The surface that the binder covered on this cupin superfamily protein was made of short stretches of strand and the loops beside them. It drew on both ends of the target's sequence and mixed aromatic rings, prolines and methionines with charged side chains.

Target sequence: MTADEIIKKLELMPHPEGGYYRETFRDDEGARGSCTAIYYLLKAGEKSHWHRVDGIEIWHWYGGAPLELHISLDEKKVDTLTLGNDIFKGEQPQGVVPKDAWQAANSCGEWTLVGCTVSPAFQFEGFEMALPDWQPKG

The binder was a 65-residue minibinder with two helices joined by a loop.

Starting sequence: LEELYKILEKIYMSLRKEVFDSIREYYKNKDRSIDSPLYKRIMEKMEIMREIRKILKEISRELRQ

Predicted structure:
């Protein structure tokens, strides 16, 4: 199973800031919905560039290679979680990114498929992508 | 050179918003096709975004020298 087969089957679109995605759920009740969910795929060499959102984001590993999820709360220290299903070797299937924390990610192999949920619902106004070459200075 | 960086950054962010809006429109159609004019326009804009990011990276490197 290749990344391109998954992208076609799940109807993923290139994400403007890296990888491939499709929004699969959006609660649109009230002024801001309670949750959104996407499928998200990273190929070898692709990155989810440093960004932050004004909600809690949970990454759910679904398949492929492990994924490194990098989190920085203070723009200095980076904590890295390895997302995957080998729970006996230090991988975890879920990673939680607190509200307003900087986050980035990369696949450890040919591809990784995850789900990402954001609560409250993702909106462009609450999304900040770091400039190119920016990274935490720790 | 810093003023050029700020101009390109603003263009990049505007283009990014436009692309996100177009992607949402694309998924509202039941008969979604990668051959559609909308899909092709999204891909073209993403390529422009990639080129702008390359330029921003180079300017940033020059400003650090």
């Amino acid at each position: 199973m290749t990344a391109d087969e998954i992208i076609k089957k799940l109807e993923l679109m290139p994400h403007p800031e890296g990888g491939y995605y499709r929004e699969t759920f959006r609660d649109d009740e009230g002024a801001r919905g309670s949750c959104t969910a996407i499928y998200y795929l990273l190929k070898a060499g692709e990155k989810s560039h440093w960004h932050r959102v004004d909600g809690i984001e949970i990454w759910h590993w679904y398949g492929g290679a492990p994924l490194e999820l990098h989190i920085s709360l203070d723009e200095k220290k980076v904590d890295t979680l390895t997302l995957g299903n080998d729970i006996f070797k230090g991988e975890q299937p879920q990673g939680v990114v607190p509200k307003d924390a900087w986050q980035a990610a990369n696949s450890c192999g040919e591809w990784t498929l995850v789900g990402c949920t954001v609560s409250p619902a993702f909106q462009f106004e609450g999304f900040e992508m770091a400039l190119p070459d920016w990274q935490p200075k720790g | 050179l810093e003023e050029l960086y700020k101009i390109l950054e603003k263009i990049y962010m505007s283009l990014r918003k436009e692309v996100f809006d177009s992607i949402r429109e694309y998924y509202k159609n039941k008969d979604r096709s990668i051959d559609s004019p909308l899909y092709k326009r999204i891909m073209e804009k993403m390529e422009i975004m990639r080129e702008i990011r390359k330029i921003l990276k180079e300017i940033s490197r020059e400003l650090r020298q």

All structures and outcomes here came from prediction, with no affinity measured. Each trial was built on and compared with the best design so far, called the reference. Substitutions always refer to the binder.

The first trial made Glu9Lys in helix 1. The starting design could not be placed reliably on the target, so Glu9 had no known partners. Predicted binding was essentially unchanged. The variant's placement was just as uncertain, so reversing this charge revealed little, and Glu9 stayed.

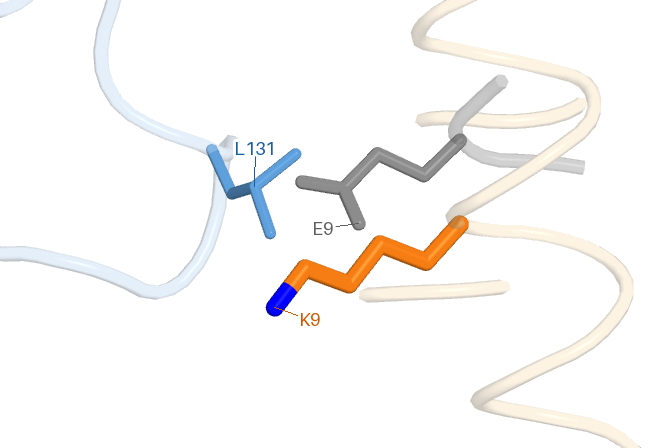
Glu9Lys is shown near target Leu131, with the old side chain in gray, the new one in orange and target residues in blue. These views use one predicted model apiece and draw its polar contacts as dashes; the text follows the consensus of the predictions, so the two can differ.

The second trial made Ile23Thr, also in helix 1, where the isoleucine likewise had no contacts that could be trusted. This design came out ahead in the prediction and became the reference. It took up a defined position, with Thr23 against target Met13. Threonine is smaller and more polar than isoleucine and may have let the helix settle more easily, though there was no dependable earlier pose to compare.

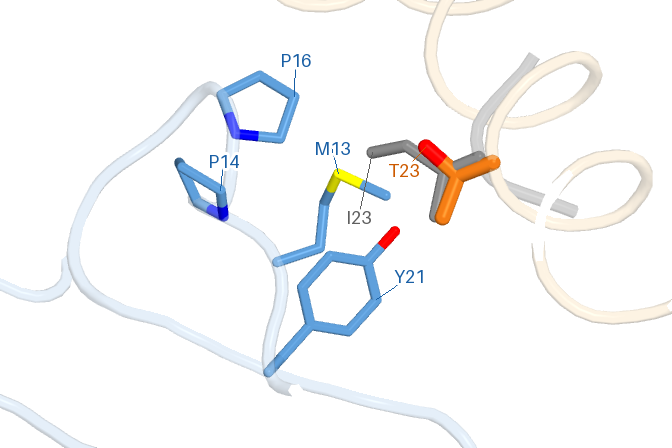
Ile23Thr is shown with target Met13, Pro14, Pro16 and Tyr21.

Trial 3 made Tyr12Lys, replacing a helix 1 ring that only grazed target Pro16. The modelled interaction got much weaker, and the reference stood. The binder no longer had a clear position on the target. So light a contact hardly explained the loss, but the ring may have supported neighbouring side chains in a way that a flexible, charged lysine could not.

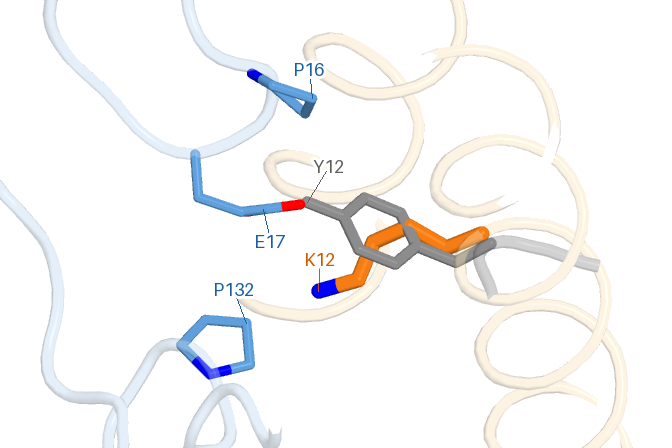
Tyr12Lys is shown with target Pro16, Glu17 and Pro132.

In trial 4, Arg24Lys altered a helix 1 residue whose positive charge lay close to that of target Arg26. The variant ranked far worse and was discarded. It could not be placed with confidence, although lysine kept the charge. Positive charge alone was evidently not what made arginine suitable.

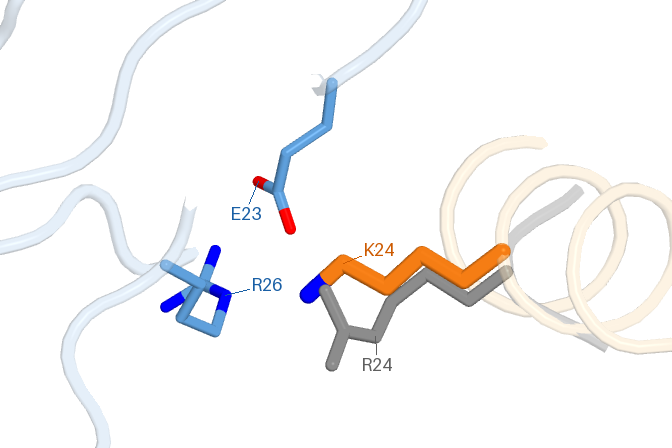
Arg24Lys is shown with target Glu23 and Arg26.

Trial 5 made Arg24Met, putting a long neutral side chain in place of the arginine near target Arg26. Predicted binding was sharply reduced, and Arg24 stayed. Again no dependable pose emerged. Removing a like charge might have been expected to help, so the contacts did not explain this result.

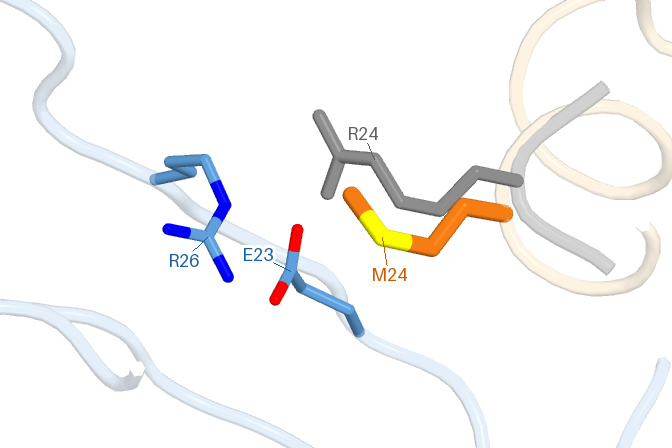
Arg24Met, laid onto the reference pose, is shown with target Glu23 and Arg26.

Trial 6 tested Arg24His at the same site beside target Arg26. It came out behind in the prediction, though by less than lysine or methionine, and was dropped. His24 just brushed Arg26, and binder Phe20 lost contact with target Tyr21. Arginine's combination of reach and a flat, hydrogen-bonding tip may have mattered, since none of these replacements offered both.

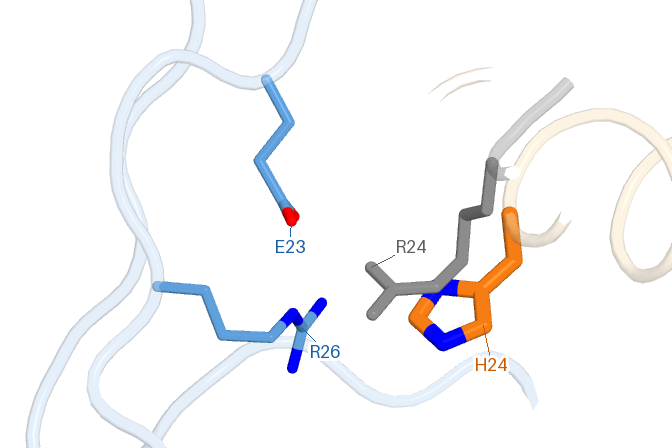
Arg24His is shown with target Glu23 and Arg26.

Trial 7 made Phe20Ile. This helix 1 ring rested against target His15, Pro16, Tyr21 and Phe124. The substitution was predicted to be very harmful and was not kept. The binder lost its defined placement. Isoleucine is also hydrophobic, but its short, branched shape probably could not span this cluster of rings as a broad aromatic side chain could.

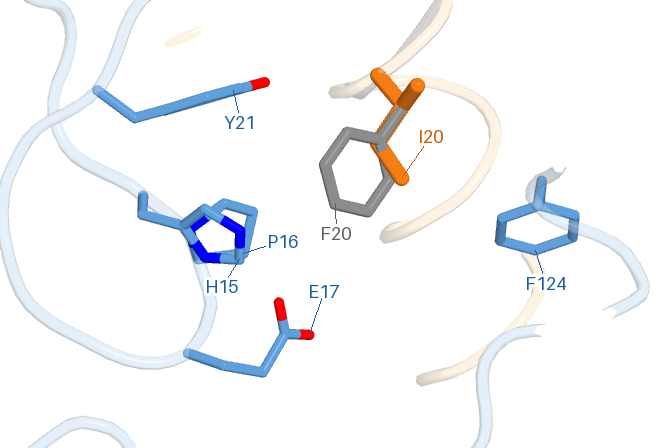
Phe20Ile, laid onto the reference pose, is shown with target His15, Pro16, Glu17, Tyr21 and Phe124.

Trial 8 combined Glu9His and Arg16Met in helix 1. Glu9 had marginal contact with target Leu131, while Arg16 lay against target Phe124 and Phe127. The modelled interaction got stronger, and both substitutions entered the reference. His9 sat more fully against Leu131. Met16 kept the phenylalanines and added target Pro16 and Met129, although binder Met46 lost target His15. Both changes took a charge away from nonpolar surface, a plausible benefit, but neither could be credited alone.

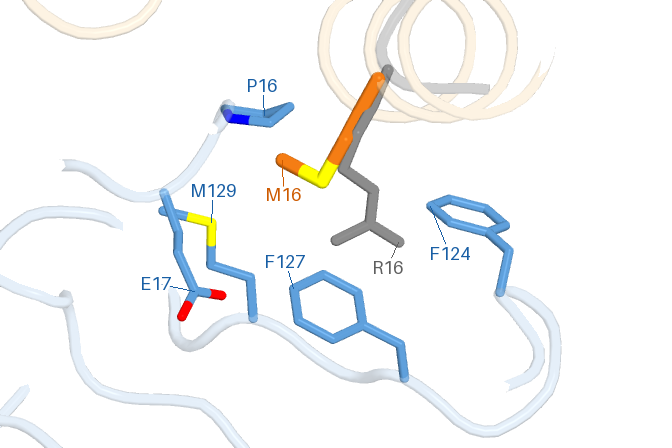
Arg16Met, one of the paired substitutions, is shown with target Pro16, Glu17, Phe124, Phe127 and Met129.

Trial 9 made Arg61Glu near the end of helix 2, where the arginine had no consistent partner on the target. The prediction found it harmless but no improvement, so Arg61 remained. Glu61 came near the like charge of target Asp133, and binder Lys57 lost contact with target Pro132. At the rim of the interface, exposure to water may have softened any repulsion.

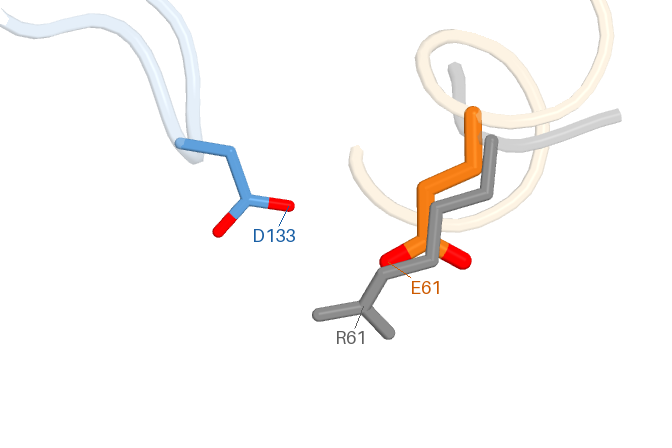
Arg61Glu is shown with target Asp133.

Trial 10 paired Arg32Gly in the loop with Met46Lys in helix 2. Arg32 formed a salt bridge with target Glu11 while lying near target Arg22, and Met46 covered target Pro14 and Pro16. The pair fell far behind in the prediction and was rejected. No reliable complex was modelled. Glycine removed the salt bridge and probably loosened the loop, while lysine brought a charge to a nonpolar contact. Either or both could have been responsible.

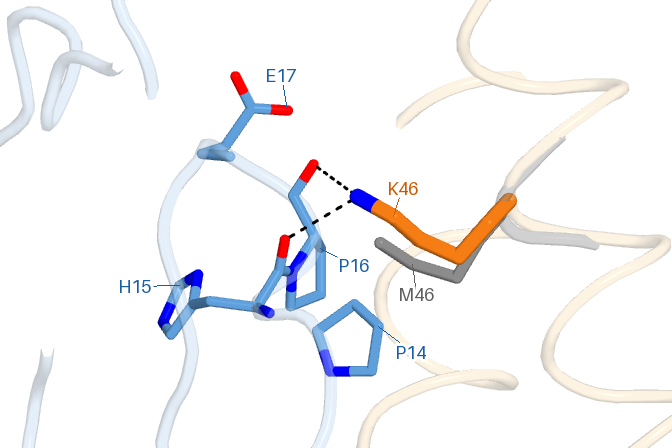
Met46Lys, one of the paired substitutions, is shown with target Pro14, His15, Pro16 and Glu17.

Trial 11 made Met49Lys, at a helix 2 position in light contact with target Pro16. Predicted binding was reduced, leaving the reference as it was. Yet Lys49 lay against Pro16 and hydrogen-bonded to its backbone. Binder Phe20 also gained target Phe122, and binder Tyr27 bonded to the backbone of target Tyr21. These gains did not account for the outcome; the cost of partly burying lysine's charge may have outweighed them.

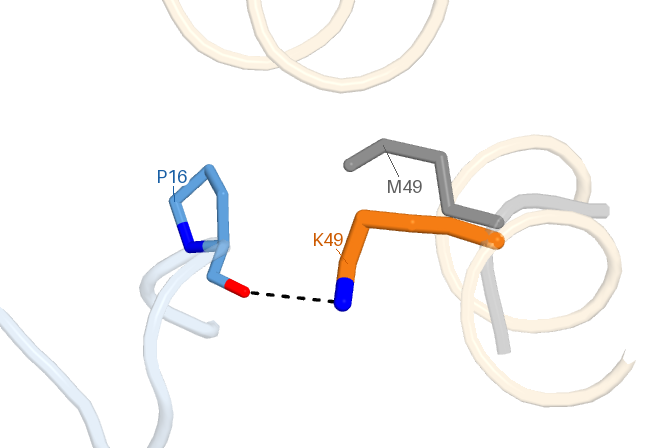
Met49Lys is shown with target Pro16.

In trial 12, Arg53Trp replaced a helix 2 arginine that hydrogen-bonded to target His49 and lay against both it and target Pro132. The substitution was predicted to be helpful and was carried forward. Trp53 gave up the hydrogen bond but kept both neighbours and reached target Met129, which binder Tyr12 now touched too. Binder Val19 lost target Pro16, and binder Tyr27 lost a hydrogen bond to the backbone of target Met13. The broad indole ring probably covered this largely nonpolar patch well enough to repay those losses.

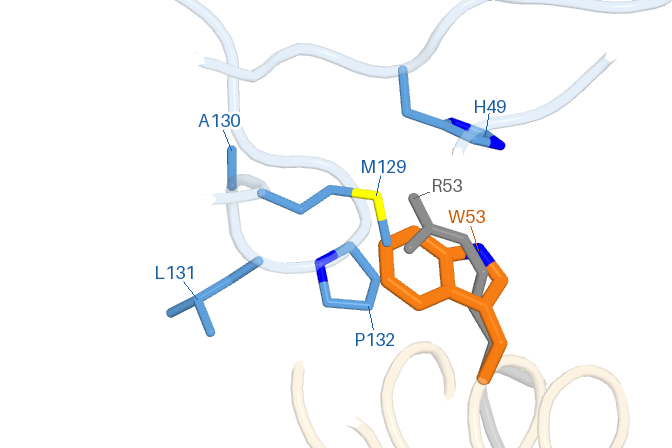
Arg53Trp is shown with target His49, Met129, Ala130, Leu131 and Pro132.

Trial 13 made Met13Val in helix 1, where the binder's methionine leaned on target Phe124. The design ranked better and became the reference. Val13 kept that contact, while binder Phe20 gained target Phe127 and binder Met16 lost target Met129. The shorter side chain may have let the helix sit more snugly against the phenylalanines.

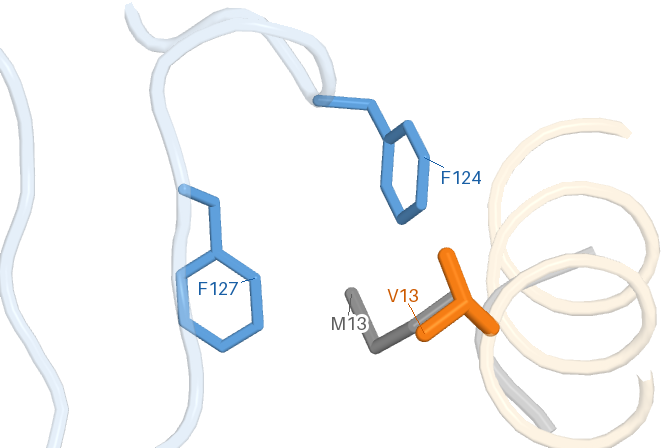
Met13Val is shown with target Phe124 and Phe127.

Trial 14 made Phe20Trp. By then Phe20 touched target His15, Pro16, Tyr21, Phe122, Phe124 and Phe127. The modelled interaction was about as strong as before, and phenylalanine was retained. Trp20 kept only Phe122 and Phe124, and binder Val13 lost Phe124. However, binder Lys17 gained a salt bridge with target Glu125, and binder Met46 regained target His15. The larger ring seemed to be accommodated by a shift in which gains and losses balanced.

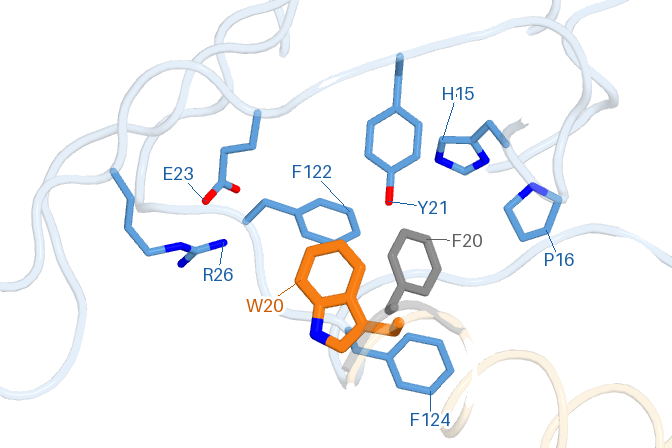
Phe20Trp is shown with target His15, Pro16, Tyr21, Glu23, Arg26, Phe122 and Phe124.

Trial 15 joined Met16Tyr with Trp53Arg. Met16 contacted target Pro16, Phe124 and Phe127, and Trp53 contacted target His49, Met129 and Pro132. Together they were predicted to be harmful, and neither was kept. Tyr16 had the same partners as methionine, while Arg53 kept only Pro132 and hydrogen-bonded to the backbone of target Pro16. Binder Ser60 gained a hydrogen bond to target Asp133, but binder Phe20 lost target His15, Pro16 and Tyr21. Giving up tryptophan probably contributed, in view of trial 12. Tyrosine might also have crowded Phe20, but it was not tested alone.

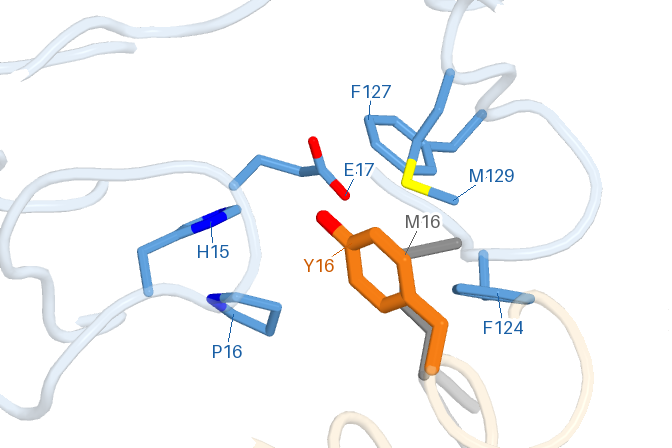
Met16Tyr, one of the paired substitutions, is shown with target His15, Pro16, Glu17, Phe124, Phe127 and Met129.

Trial 16 made Ile42Ser, changing a helix 2 residue that sat against target Met13. The variant ranked worse and was set aside. Ser42 scarcely reached the methionine. Binder Arg32 gained closer contact with target Glu11 and binder Ser60 bonded to target Asp133, but these apparently did not make up for the lost hydrophobic cover.

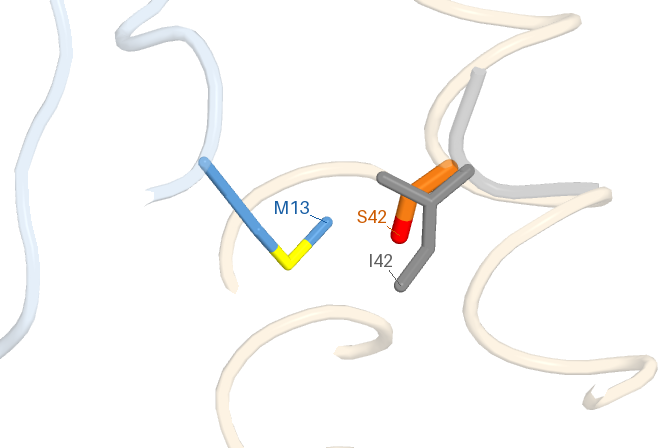
Ile42Ser is shown with target Met13.

Trial 17 made Met43Phe at the adjacent position, which touched target Met13 and Pro14. The modelled interaction got weaker, so Met43 stayed. Phe43 kept both partners, but binder Tyr26 lost target Met13. Meanwhile binder Thr23 gained target Tyr21, and binder Tyr27 regained its bond to the backbone of target Met13. The contacts gave no clear explanation, though a rigid ring may have fitted this crowded spot less well than flexible methionine.

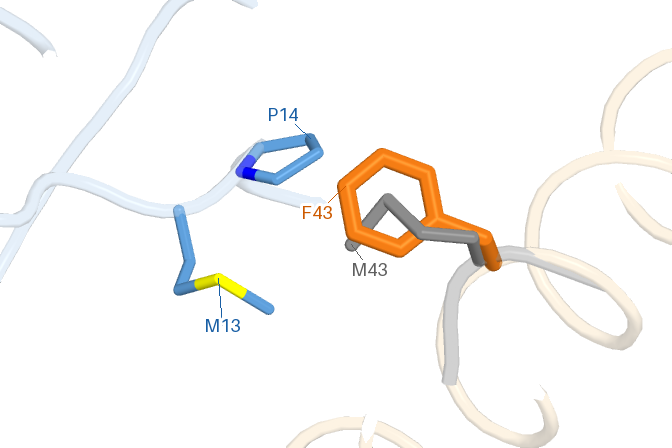
Met43Phe is shown with target Met13 and Pro14.

The best design overall was the one from trial 13, carrying Glu9His, Met13Val, Arg16Met, Ile23Thr and Arg53Trp. It ranked far better than the start and had a confidently predicted interface.

Final sequence: LEELYKILHKIYVSLMKEVFDSTREYYKNKDRSIDSPLYKRIMEKMEIMREIWKILKEISRELRQ

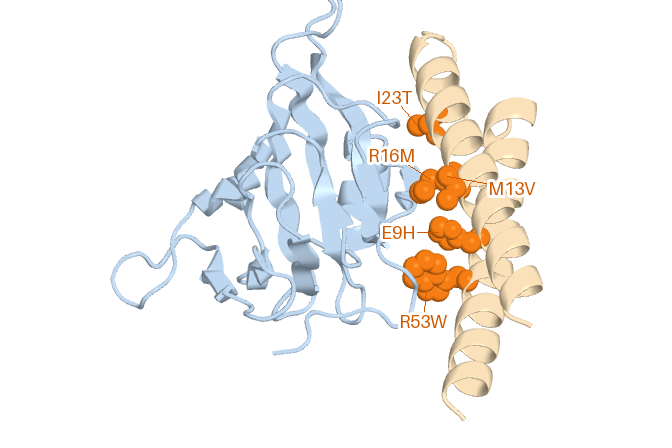
The whole final complex is shown with the target in pale blue, the binder in pale orange and the side chains that differ from the start as orange spheres.

Against this target, the predictions favored well-fitted nonpolar cover. At the centre, binder position 20 needed an aromatic ring for the cluster around target Tyr21 and Phe124, with phenylalanine and tryptophan ranking alike. Nearby, they favored a compact valine at 13 and a threonine at 23. Methionine at 16, against the target's phenylalanines, and histidine at 9, against its Leu131, were favored as a pair. Tryptophan at 53 suited the patch of target His49, Met129 and Pro132.

Target Met13, Pro14 and Pro16 formed the other main contact area, covered by binder Tyr26, Tyr27, Tyr39, Ile42, Met43, Met46 and Met49. There the predictions favored hydrophobic bulk at 42 and methionine at 43 and 49. Salt bridges from binder Arg32 to target Glu11 and from binder Arg64 to target Asp133 lay at the edges, though neither was tested in isolation.

The predictions argued against lysine at binder positions 12 and 49, isoleucine at 20, serine at 42, phenylalanine at 43, and Arg32Gly together with Met46Lys. They also favored leaving Arg24 in place, since it outranked every replacement tried despite the like charge beside it.